The target is an SHSP domain-containing protein from Archaea, possibly just one domain of it.

Target sequence: MEPLTHVEEIEDSIIIYVDLPFVRKEDISIYLRGRLLEISAVTKVSVEKFNFGVFHRREEMKKFRKVFSLPYEVEPHSAKAKYQNGILKITLKKKVKREEIKVR

Starting nanobody, numbered sequentially along the chain: QVQLQESGGGLVQPGGSLRLSCAASGSIISGNNVGWYRQAPGKQREPVAISLTETIGLYAEPVKGRFTISRDNAQNKVYLQMNSLKPEDTAVYYCWLYEFSTGRQSWGQGTQVTVSS

Backbone model:
């Protein structure tokens, strides 16, 4: 199941918003390789149904997974994450690479 | 000056498990990033796992599903549970902390992890 996502680019950072309703913080994992960012989470969702005039409630497991390419390489050491109101916010600073000047 | 001390390294067979611990001086890990880097012989030091909150971790892809980072803000400690260890995981593992207020990084002395049959 792919979650809804929104990506913002600001001056020195990339901000990623992931809609993860009914997810516990402990069940969120973030993986990074180069420009590939993967977010995974697991949630239990109560489903309520009326069948033949009888009320039913069941717990169902949903697995959220999203992999996307970032437009820049990022610095993981200063990453920030916040999960609040069903939304995961990840802030990643862009990796600033300065060309090395070599003496010949 | 933040002081970080690792423990829990050692020799283990492939498929085995180890748990690394890091004790930090003071109450410095709350509100900051803390985690683990590693350096294998002849390679550059690379990030392994970073604890971003008390519950959310950021992992390097090669350790996906095998390593779990956790922290205990009350005891000022950080842990790395390493399962399904491979020979490629052989390295010196460094506890690391990034202080947002100063931009300063702090490093432990390192603990050797060797995965060999």
């Amino acid at each position: 199941m792919e979650p809804l996502t929104h990506v913002e680019e600001i001056e020195d950072s990339i901000i990623i918003y992931v809609d993860l309703p009914f997810v516990r913080k402990e069940d969120i994992s973030i993986y990074l390789r180069g420009r590939l960012l993967e977010i995974s989470a697991v949630t239990k969702v109560s489903v309520e149904k009326f069948n033949f005039g009888v009320f039913h409630r069941r717990e169902e497991m949903k697995k959220f997974r999203k992999v996307f390419s970032l437009p820049y390489e990022v610095e993981p050491h200063s990453a920030k994450a916040k999960y609040q109101n069903g939304i995961l916010k990840i802030t990643l600073k862009k990796k600033v690479k300065r060309e090395e000047i070599k003496v010949r | 000056q933040v002081q970080l001390q690792e423990s829990g390294g050692g020799l283990v067979q492939p498929g085995g498990s180890l748990r690394l611990s890091c004790a930090a001086s003071g109450s410095i890990i709350s509100g900051n990033n803390v985690g683990w880097y590693r350096q294998a012989p002849g390679k550059q030091r690379e990030p392994v796992a970073i604890s971003l909150t008390e519950t959310i971790g950021l992992y390097a892809e090669p350790v996906k599903g095998r390593f779990t980072i956790s922290r205990d803000n009350a005891q000022n400690k950080v842990y790395l549970q390493m399962n399904s260890l491979k020979p490629e995981d052989t390295a010196v593992y460094y506890c690391w902390l990034y202080e947002f207020s100063t931009g300063r990084q702090s490093w432990g002395q390192g603990t050797q992890v060797t995965v060999s049959s």

Every structure and every effect on binding described here was predicted by computation, not measured.

## Candidate 1: F100L

The first edit, F100L, was in the binder's CDR3, where the phenylalanine ring lay against the target's S78 and K80. The candidate scored below the starting design, which remained the parent sequence.

Leucine still reached K80 but no longer S78, and elsewhere the binder's Y59 picked up the target's S29. A broad, flat ring probably spanned this patch better than a branched aliphatic side chain could.

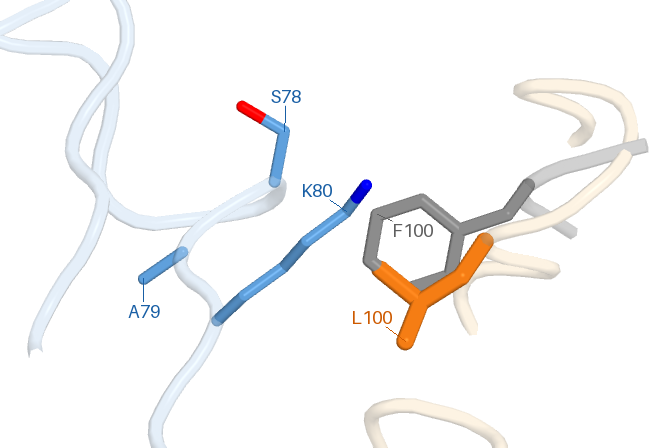
F100L beside target residues S78, A79 and K80, with the old side chain in gray, the new one in orange and the target in blue. In every panel, a dashed line is a polar contact in that particular model; the text goes by what most predictions agree on, which may be fewer bonds.

## Candidate 2: L52T

In CDR2, L52T replaced a leucine that rested on the target's A79 and A81. This edit was predicted to stabilize the complex, and the candidate became the parent sequence.

Threonine kept only A81, but its neighbors shifted: the binder's E54 and I56 now met the target's K82, while T55 let go of the target's K25 and E26. The smaller side chain may have allowed the loop to settle closer to the strand carrying A81 and K82.

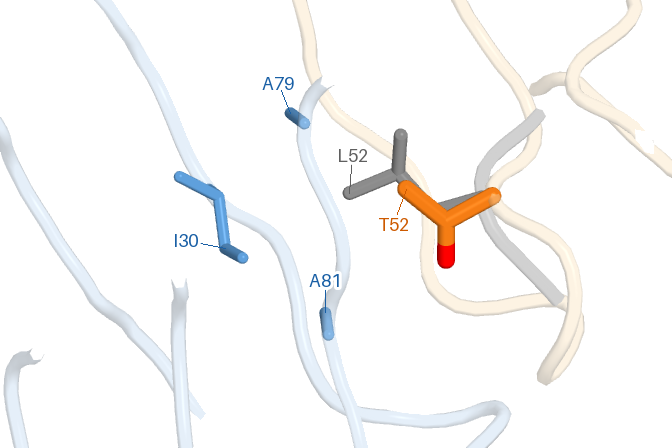
L52T with the target's I30, A79 and A81.

## Candidate 3: T53D

Next door, T53D changed a CDR2 threonine that had no lasting contact with the target. The candidate scored above the parent sequence and took its place, so L52T and T53D were both carried forward.

The aspartate lay against the target's K80 and formed a hydrogen bond to the backbone of A81. An idle position had gained an anchor, which likely explains the improvement. A negative charge should also suit a strand bearing K80 and K82, although no salt bridge was seen.

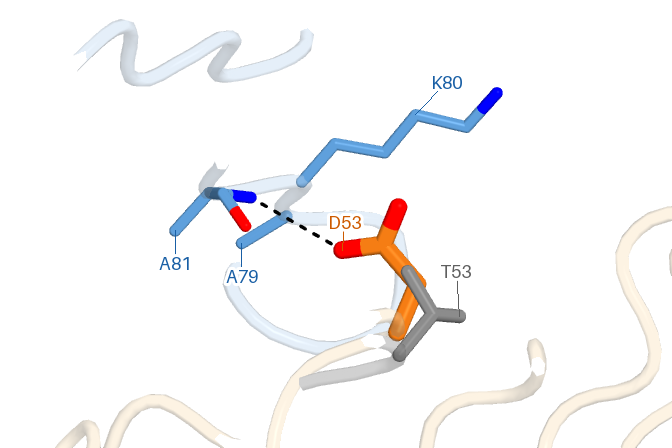
T53D with the target's A79, K80 and A81.

## Candidate 4: Y59F/Y98R

Y59F/Y98R altered two binder tyrosines. Y59, in CDR2, made backbone-to-backbone hydrogen bonds with the target's I30 and L32 and leaned on Y31. Y98, in CDR3, covered the target's H77 and S78. The pair scored far below the parent sequence.

The binder could no longer be placed reliably on the target. One edit removed a hydroxyl and the other swapped a ring for a flexible cation, but their effects could not be separated.

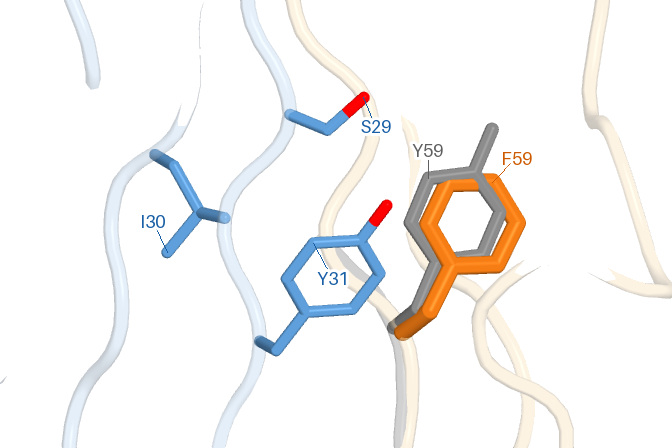
Y59F, laid onto the parent's pose, with the target's S29, I30 and Y31.

## Candidate 5: Y98V

Y98V, made alone, put a short, branched side chain where tyrosine had met the target's H77 and S78. It was predicted to destabilize the complex severely.

No dependable binding geometry emerged. Valine is hydrophobic, but it probably lacked the reach and flat surface needed to cover this target loop.

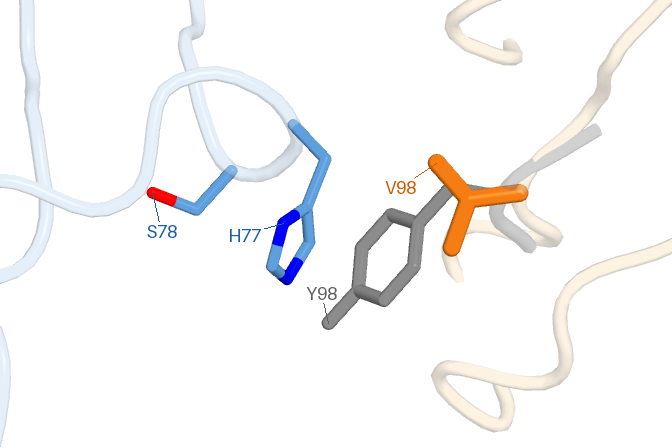
Y98V with the target's H77 and S78.

## Candidate 6: Y98M

Y98M offered the target's H77 and S78 a long, flexible nonpolar chain in place of the ring. This candidate fell far below the parent sequence.

Methionine did touch both residues. Farther away, however, the binder's L58 lost the target's P76, and its framework residue E61 lost a backbone hydrogen bond to the target's L32. Reaching the same partners was not enough, perhaps because a rigid ring also helped set the binder's orientation.

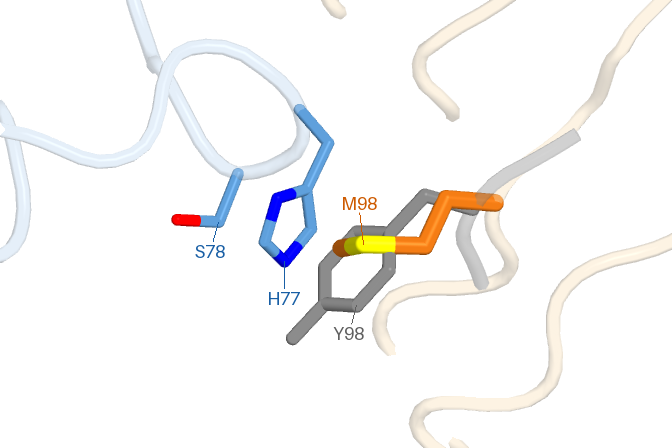
Y98M with the target's H77 and S78.

## Candidate 7: Q105N

Q105N shortened a CDR3 glutamine that only grazed the target's H77. The candidate scored about level with the parent sequence, which was kept.

Asparagine brushed H77 just as lightly, so this peripheral amide seemed to contribute little at either length. The backbone bond from the binder's E61 to the target's L32 disappeared here too, suggesting that its loss alone need not be costly.

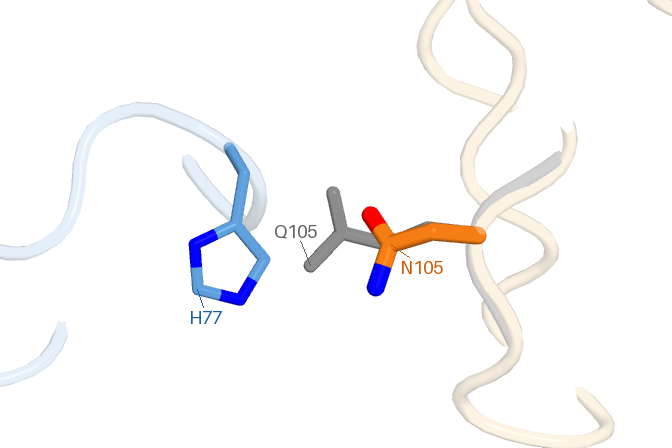
Q105N with the target's H77.

## Candidate 8: Y98N

With Y98N, a small polar amide replaced the ring lying over the target's H77 and S78. A large destabilization was predicted.

The model gave no trustworthy placement of the binder. Asparagine can form hydrogen bonds, as tyrosine can, but that apparently did not make up for the missing aromatic surface.

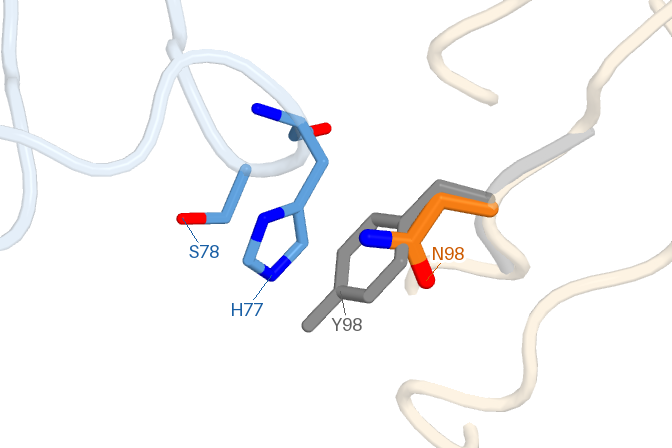
Y98N, laid onto the parent's pose, with the target's H77 and S78.

## Candidate 9: Y59H

Y59H substituted a smaller, more polar ring for the CDR2 tyrosine that touched the target's Y31 and paired with the backbone of I30 and L32. It scored below the parent sequence.

Histidine preserved those contacts, but the preceding stretch loosened. The binder's I56 left the target's I28, G57 lost its backbone bond to I30, and L58 parted from P76. Tyrosine's larger ring may have helped hold this whole segment along the target strand.

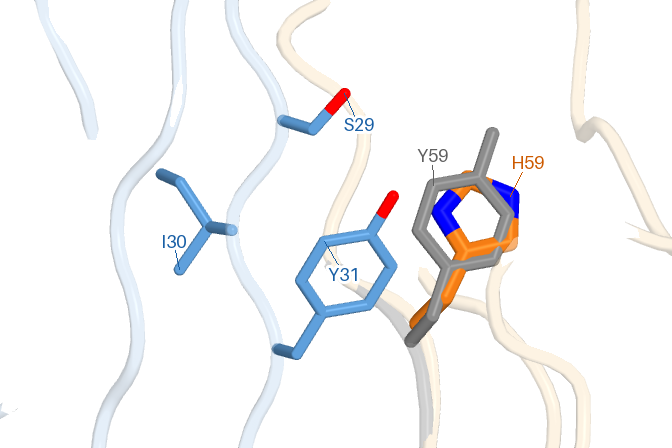
Y59H with the target's S29, I30 and Y31.

## Candidate 10: Y98S

Y98S kept a hydroxyl but removed the ring that contacted the target's H77 and S78. The result was a score far below that of the parent sequence.

How the two proteins would meet became uncertain. Serine holds its hydroxyl close to the backbone, so it could probably reproduce neither the position of tyrosine's hydroxyl nor the packing of its ring.

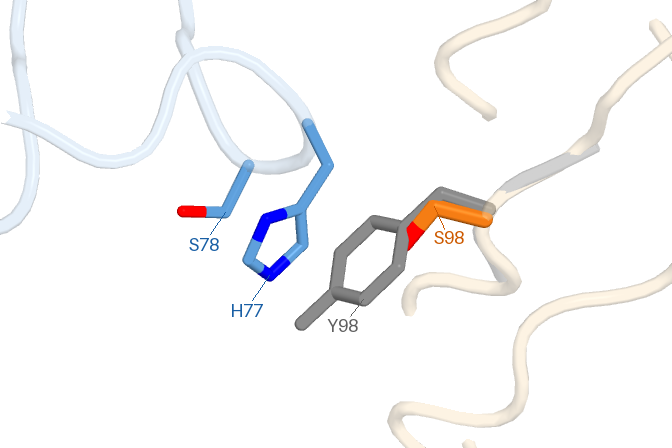
Y98S, laid onto the parent's pose, with the target's H77 and S78.

## Candidate 11: E54W

In CDR2, E54W replaced a glutamate that lay against the target's K82 and hydrogen-bonded through its own backbone to the target's K25. The edit was predicted to destabilize the complex.

Tryptophan retained both interactions, so the contacts did not explain the decline. One possibility is electrostatic: near these lysines, a negative charge may have been worth more than a bulky neutral ring.

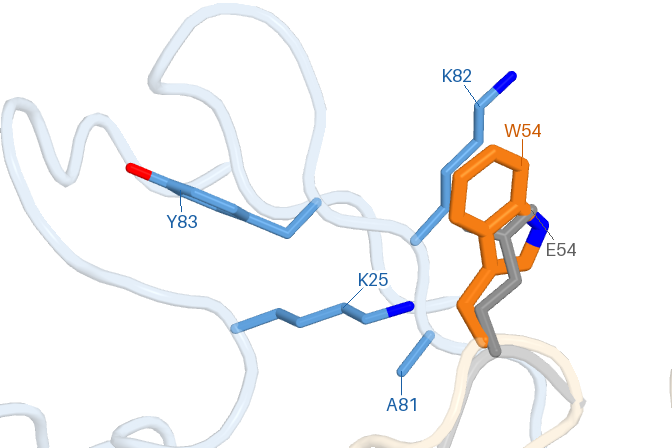
E54W with the target's K25, A81, K82 and Y83.

## Candidate 12: Y98W

Y98W enlarged the aromatic side chain facing the target's H77 and S78. The candidate scored below the parent sequence, though by less than the earlier substitutions at this position.

Tryptophan maintained contact with both residues, while the binder's E61 again lost its backbone bond to the target's L32. The milder penalty fitted a preference for an aromatic ring here, with tyrosine's size or hydroxyl apparently the better match.

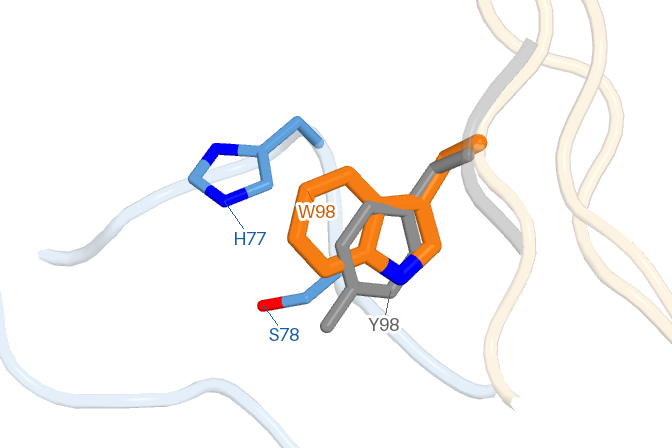
Y98W with the target's H77 and S78.

## Candidate 13: T52P/Y98N

T52P/Y98N placed proline at the CDR2 position touching the target's A81, and asparagine at the CDR3 position touching H77 and S78. Together they were predicted to destabilize the complex greatly.

No reliable arrangement of the complex was found. Y98N had done the same by itself, so this candidate showed only that proline at position 52 did not rescue it.

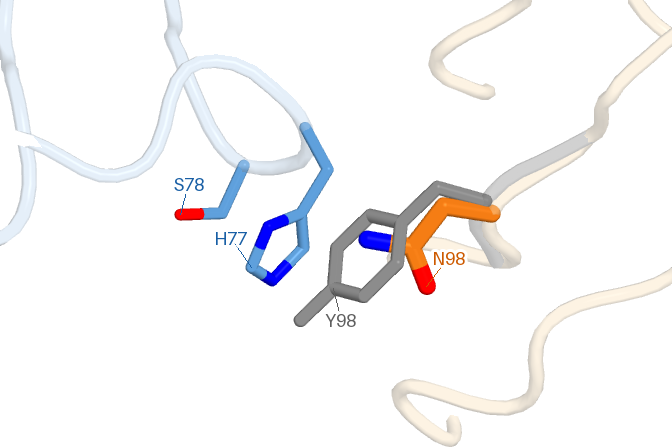
Y98N from this pair, laid onto the parent's pose, with the target's H77 and S78.

## Candidate 14: D53E/Y98F

D53E/Y98F combined two conservative edits. The binder's D53 had touched the target's K80 and bonded to the backbone of A81, while Y98 had covered H77 and S78. The candidate landed far below the parent sequence.

Glutamate stayed against K80 but lost the hydrogen bond, plausibly because its extra methylene misplaced the carboxylate. Phenylalanine kept the contacts with H77 and S78. Neither edit was tested alone, so the cost could have come from the lost bond, the missing tyrosine hydroxyl or both.

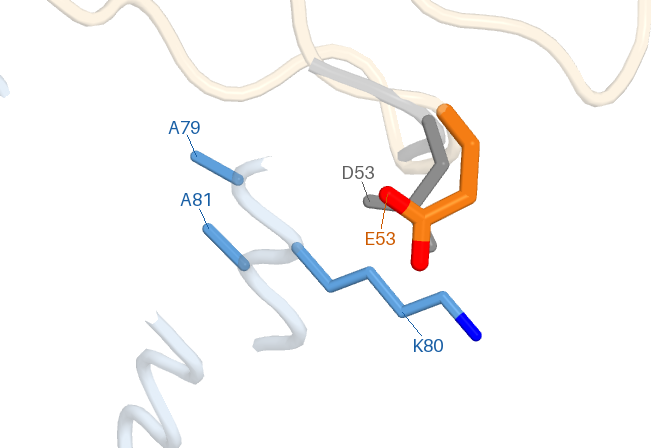
D53E with the target's A79, K80 and A81.

## Candidate 15: F100Q

F100Q introduced a polar amide where the CDR3 phenylalanine had rested on the target's S78 and K80. The predicted destabilization was large.

The binder no longer had a well-defined position on the target. Since leucine had cost less, this site appeared to favor a nonpolar side chain, ideally a ring, perhaps to lie along the hydrocarbon portion of K80.

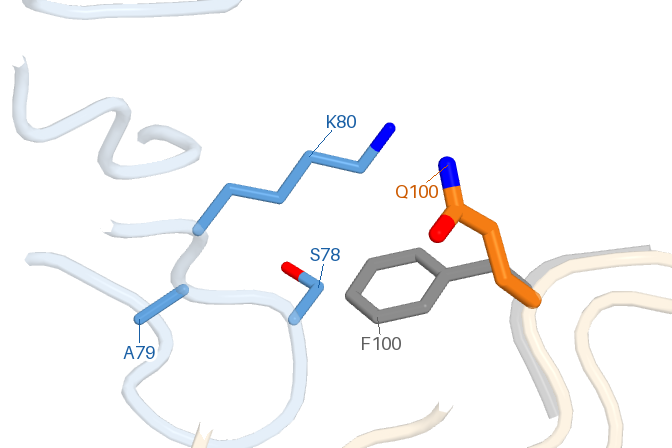
F100Q, laid onto the parent's pose, with the target's S78, A79 and K80.

## Candidate 16: Y98K

Y98K put a long, positively charged chain in place of the tyrosine against the target's H77 and S78. It scored far below the parent sequence.

The docking was too uncertain to assign contacts. Like the other nonaromatic replacements, lysine lacked a flat face, and its charge may also have been unwelcome near the target's lysine-bearing strand.

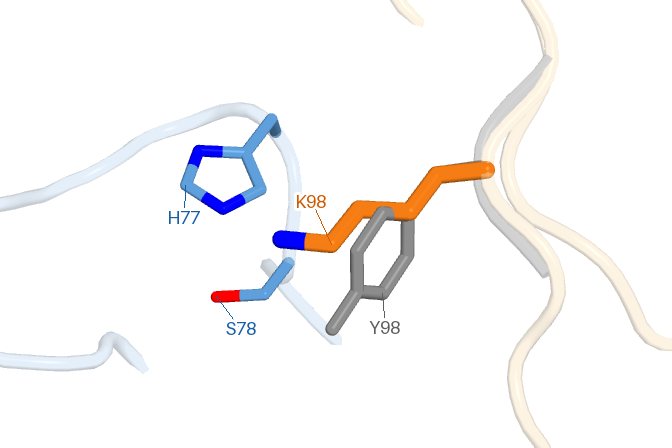
Y98K, laid onto the parent's pose, with the target's H77 and S78.

## Candidate 17: N33T/Y59N

N33T/Y59N involved both CDR1 and CDR2. The binder's N33 had hydrogen-bonded to the backbone of the target's H77 and A79, and Y59 had engaged I30, Y31 and L32. This combination was predicted to be strongly destabilizing.

It yielded no credible binding mode. Threonine may have been too short to replace the amide's bonds, and asparagine offered no ring to Y31, but the loss could not be assigned to either edit.

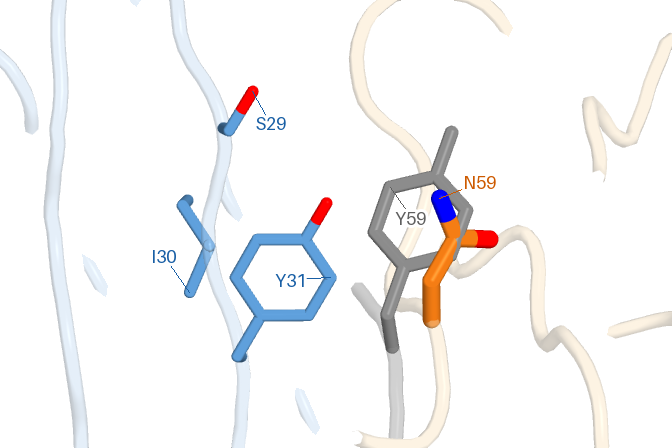
Y59N with the target's S29, I30 and Y31.

## Candidate 18: I56V

I56V trimmed one carbon from a CDR2 isoleucine nestled among the target's K25, I28, I30, A81 and K82. The candidate scored far below the parent sequence.

Valine still touched I28, I30 and A81 but no longer either lysine. Isoleucine probably filled this largely hydrophobic pocket closely, so even a small trim left it underpacked.

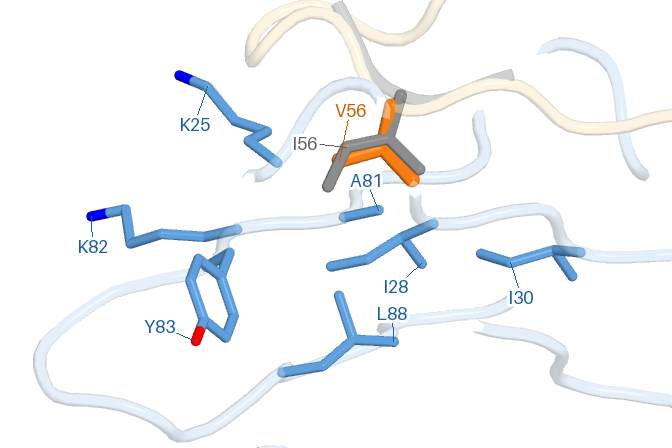
I56V with the target's K25, I28, I30, A81, K82, Y83 and L88.

## Candidate 19: I28T/G57P

I28T/G57P changed the binder's own I28, a CDR1 residue with no persistent target contact, and G57 in CDR2, whose backbone bonded to the target's I30. The pair scored above the parent sequence and was carried forward.

T28 made no lasting contact either. P57 kept the backbone bond and added contact with the target's S29, while the binder's T52 lost touch with A81. Proline may have stiffened the segment in a shape suited to the target strand, but without separate tests neither edit could be credited.

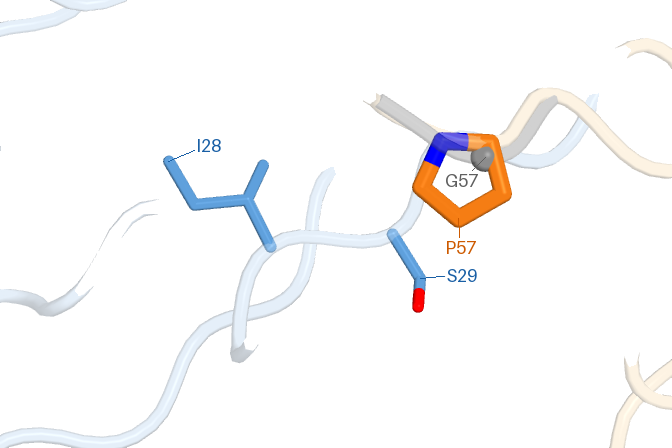
G57P with the target's I28 and S29.

## What the predictions favor

Candidate 19 was the best design overall. It carried I28T/L52T/T53D/G57P, scored far above the starting nanobody and had a confidently modelled interface.

Final sequence: QVQLQESGGGLVQPGGSLRLSCAASGSTISGNNVGWYRQAPGKQREPVAISTDETIPLYAEPVKGRFTISRDNAQNKVYLQMNSLKPEDTAVYYCWLYEFSTGRQSWGQGTQVTVSS

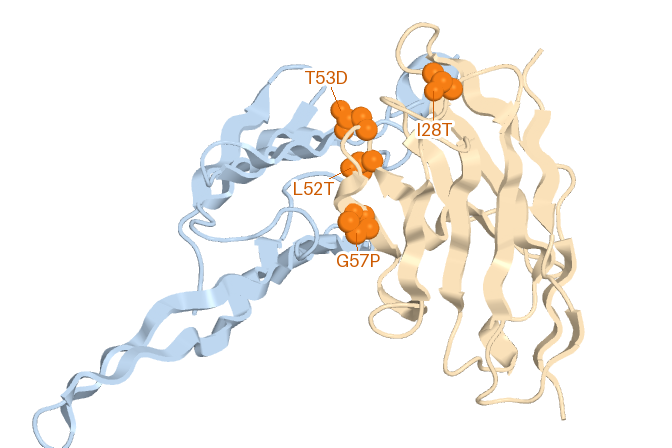
The whole final complex, with the target in pale blue, the binder in pale orange and the side chains that differ from the start as orange spheres.

Along the target strand from I28 to L32, the predictions favored backbone pairing with binder positions 57, 59 and 61, supported by isoleucine filling the pocket at 56 and tyrosine at 59 against the target's Y31. Proline fitted at 57, though it was tested only alongside I28T. In the final model, the binder's E61 and K64 also formed salt bridges with the target's R33 and E38, respectively.

Near the target's K80 to K82, the preferred binder residues were a small threonine at 52, an aspartate at 53 that reached the backbone of A81, and glutamate rather than tryptophan at 54.

Over the target's H77 to K80, the models favored aromatic cover from the binder's Y98 and F100, with its W96 also against H77 and its N33 bonded to the target backbone. Position 105 tolerated a shorter amide.

The predictions argued most strongly against a nonaromatic residue at 98, a polar amide at 100 or a shorter side chain at 56. Tryptophan at 98, leucine at 100 and histidine at 59 carried smaller penalties, but none matched the residue it replaced.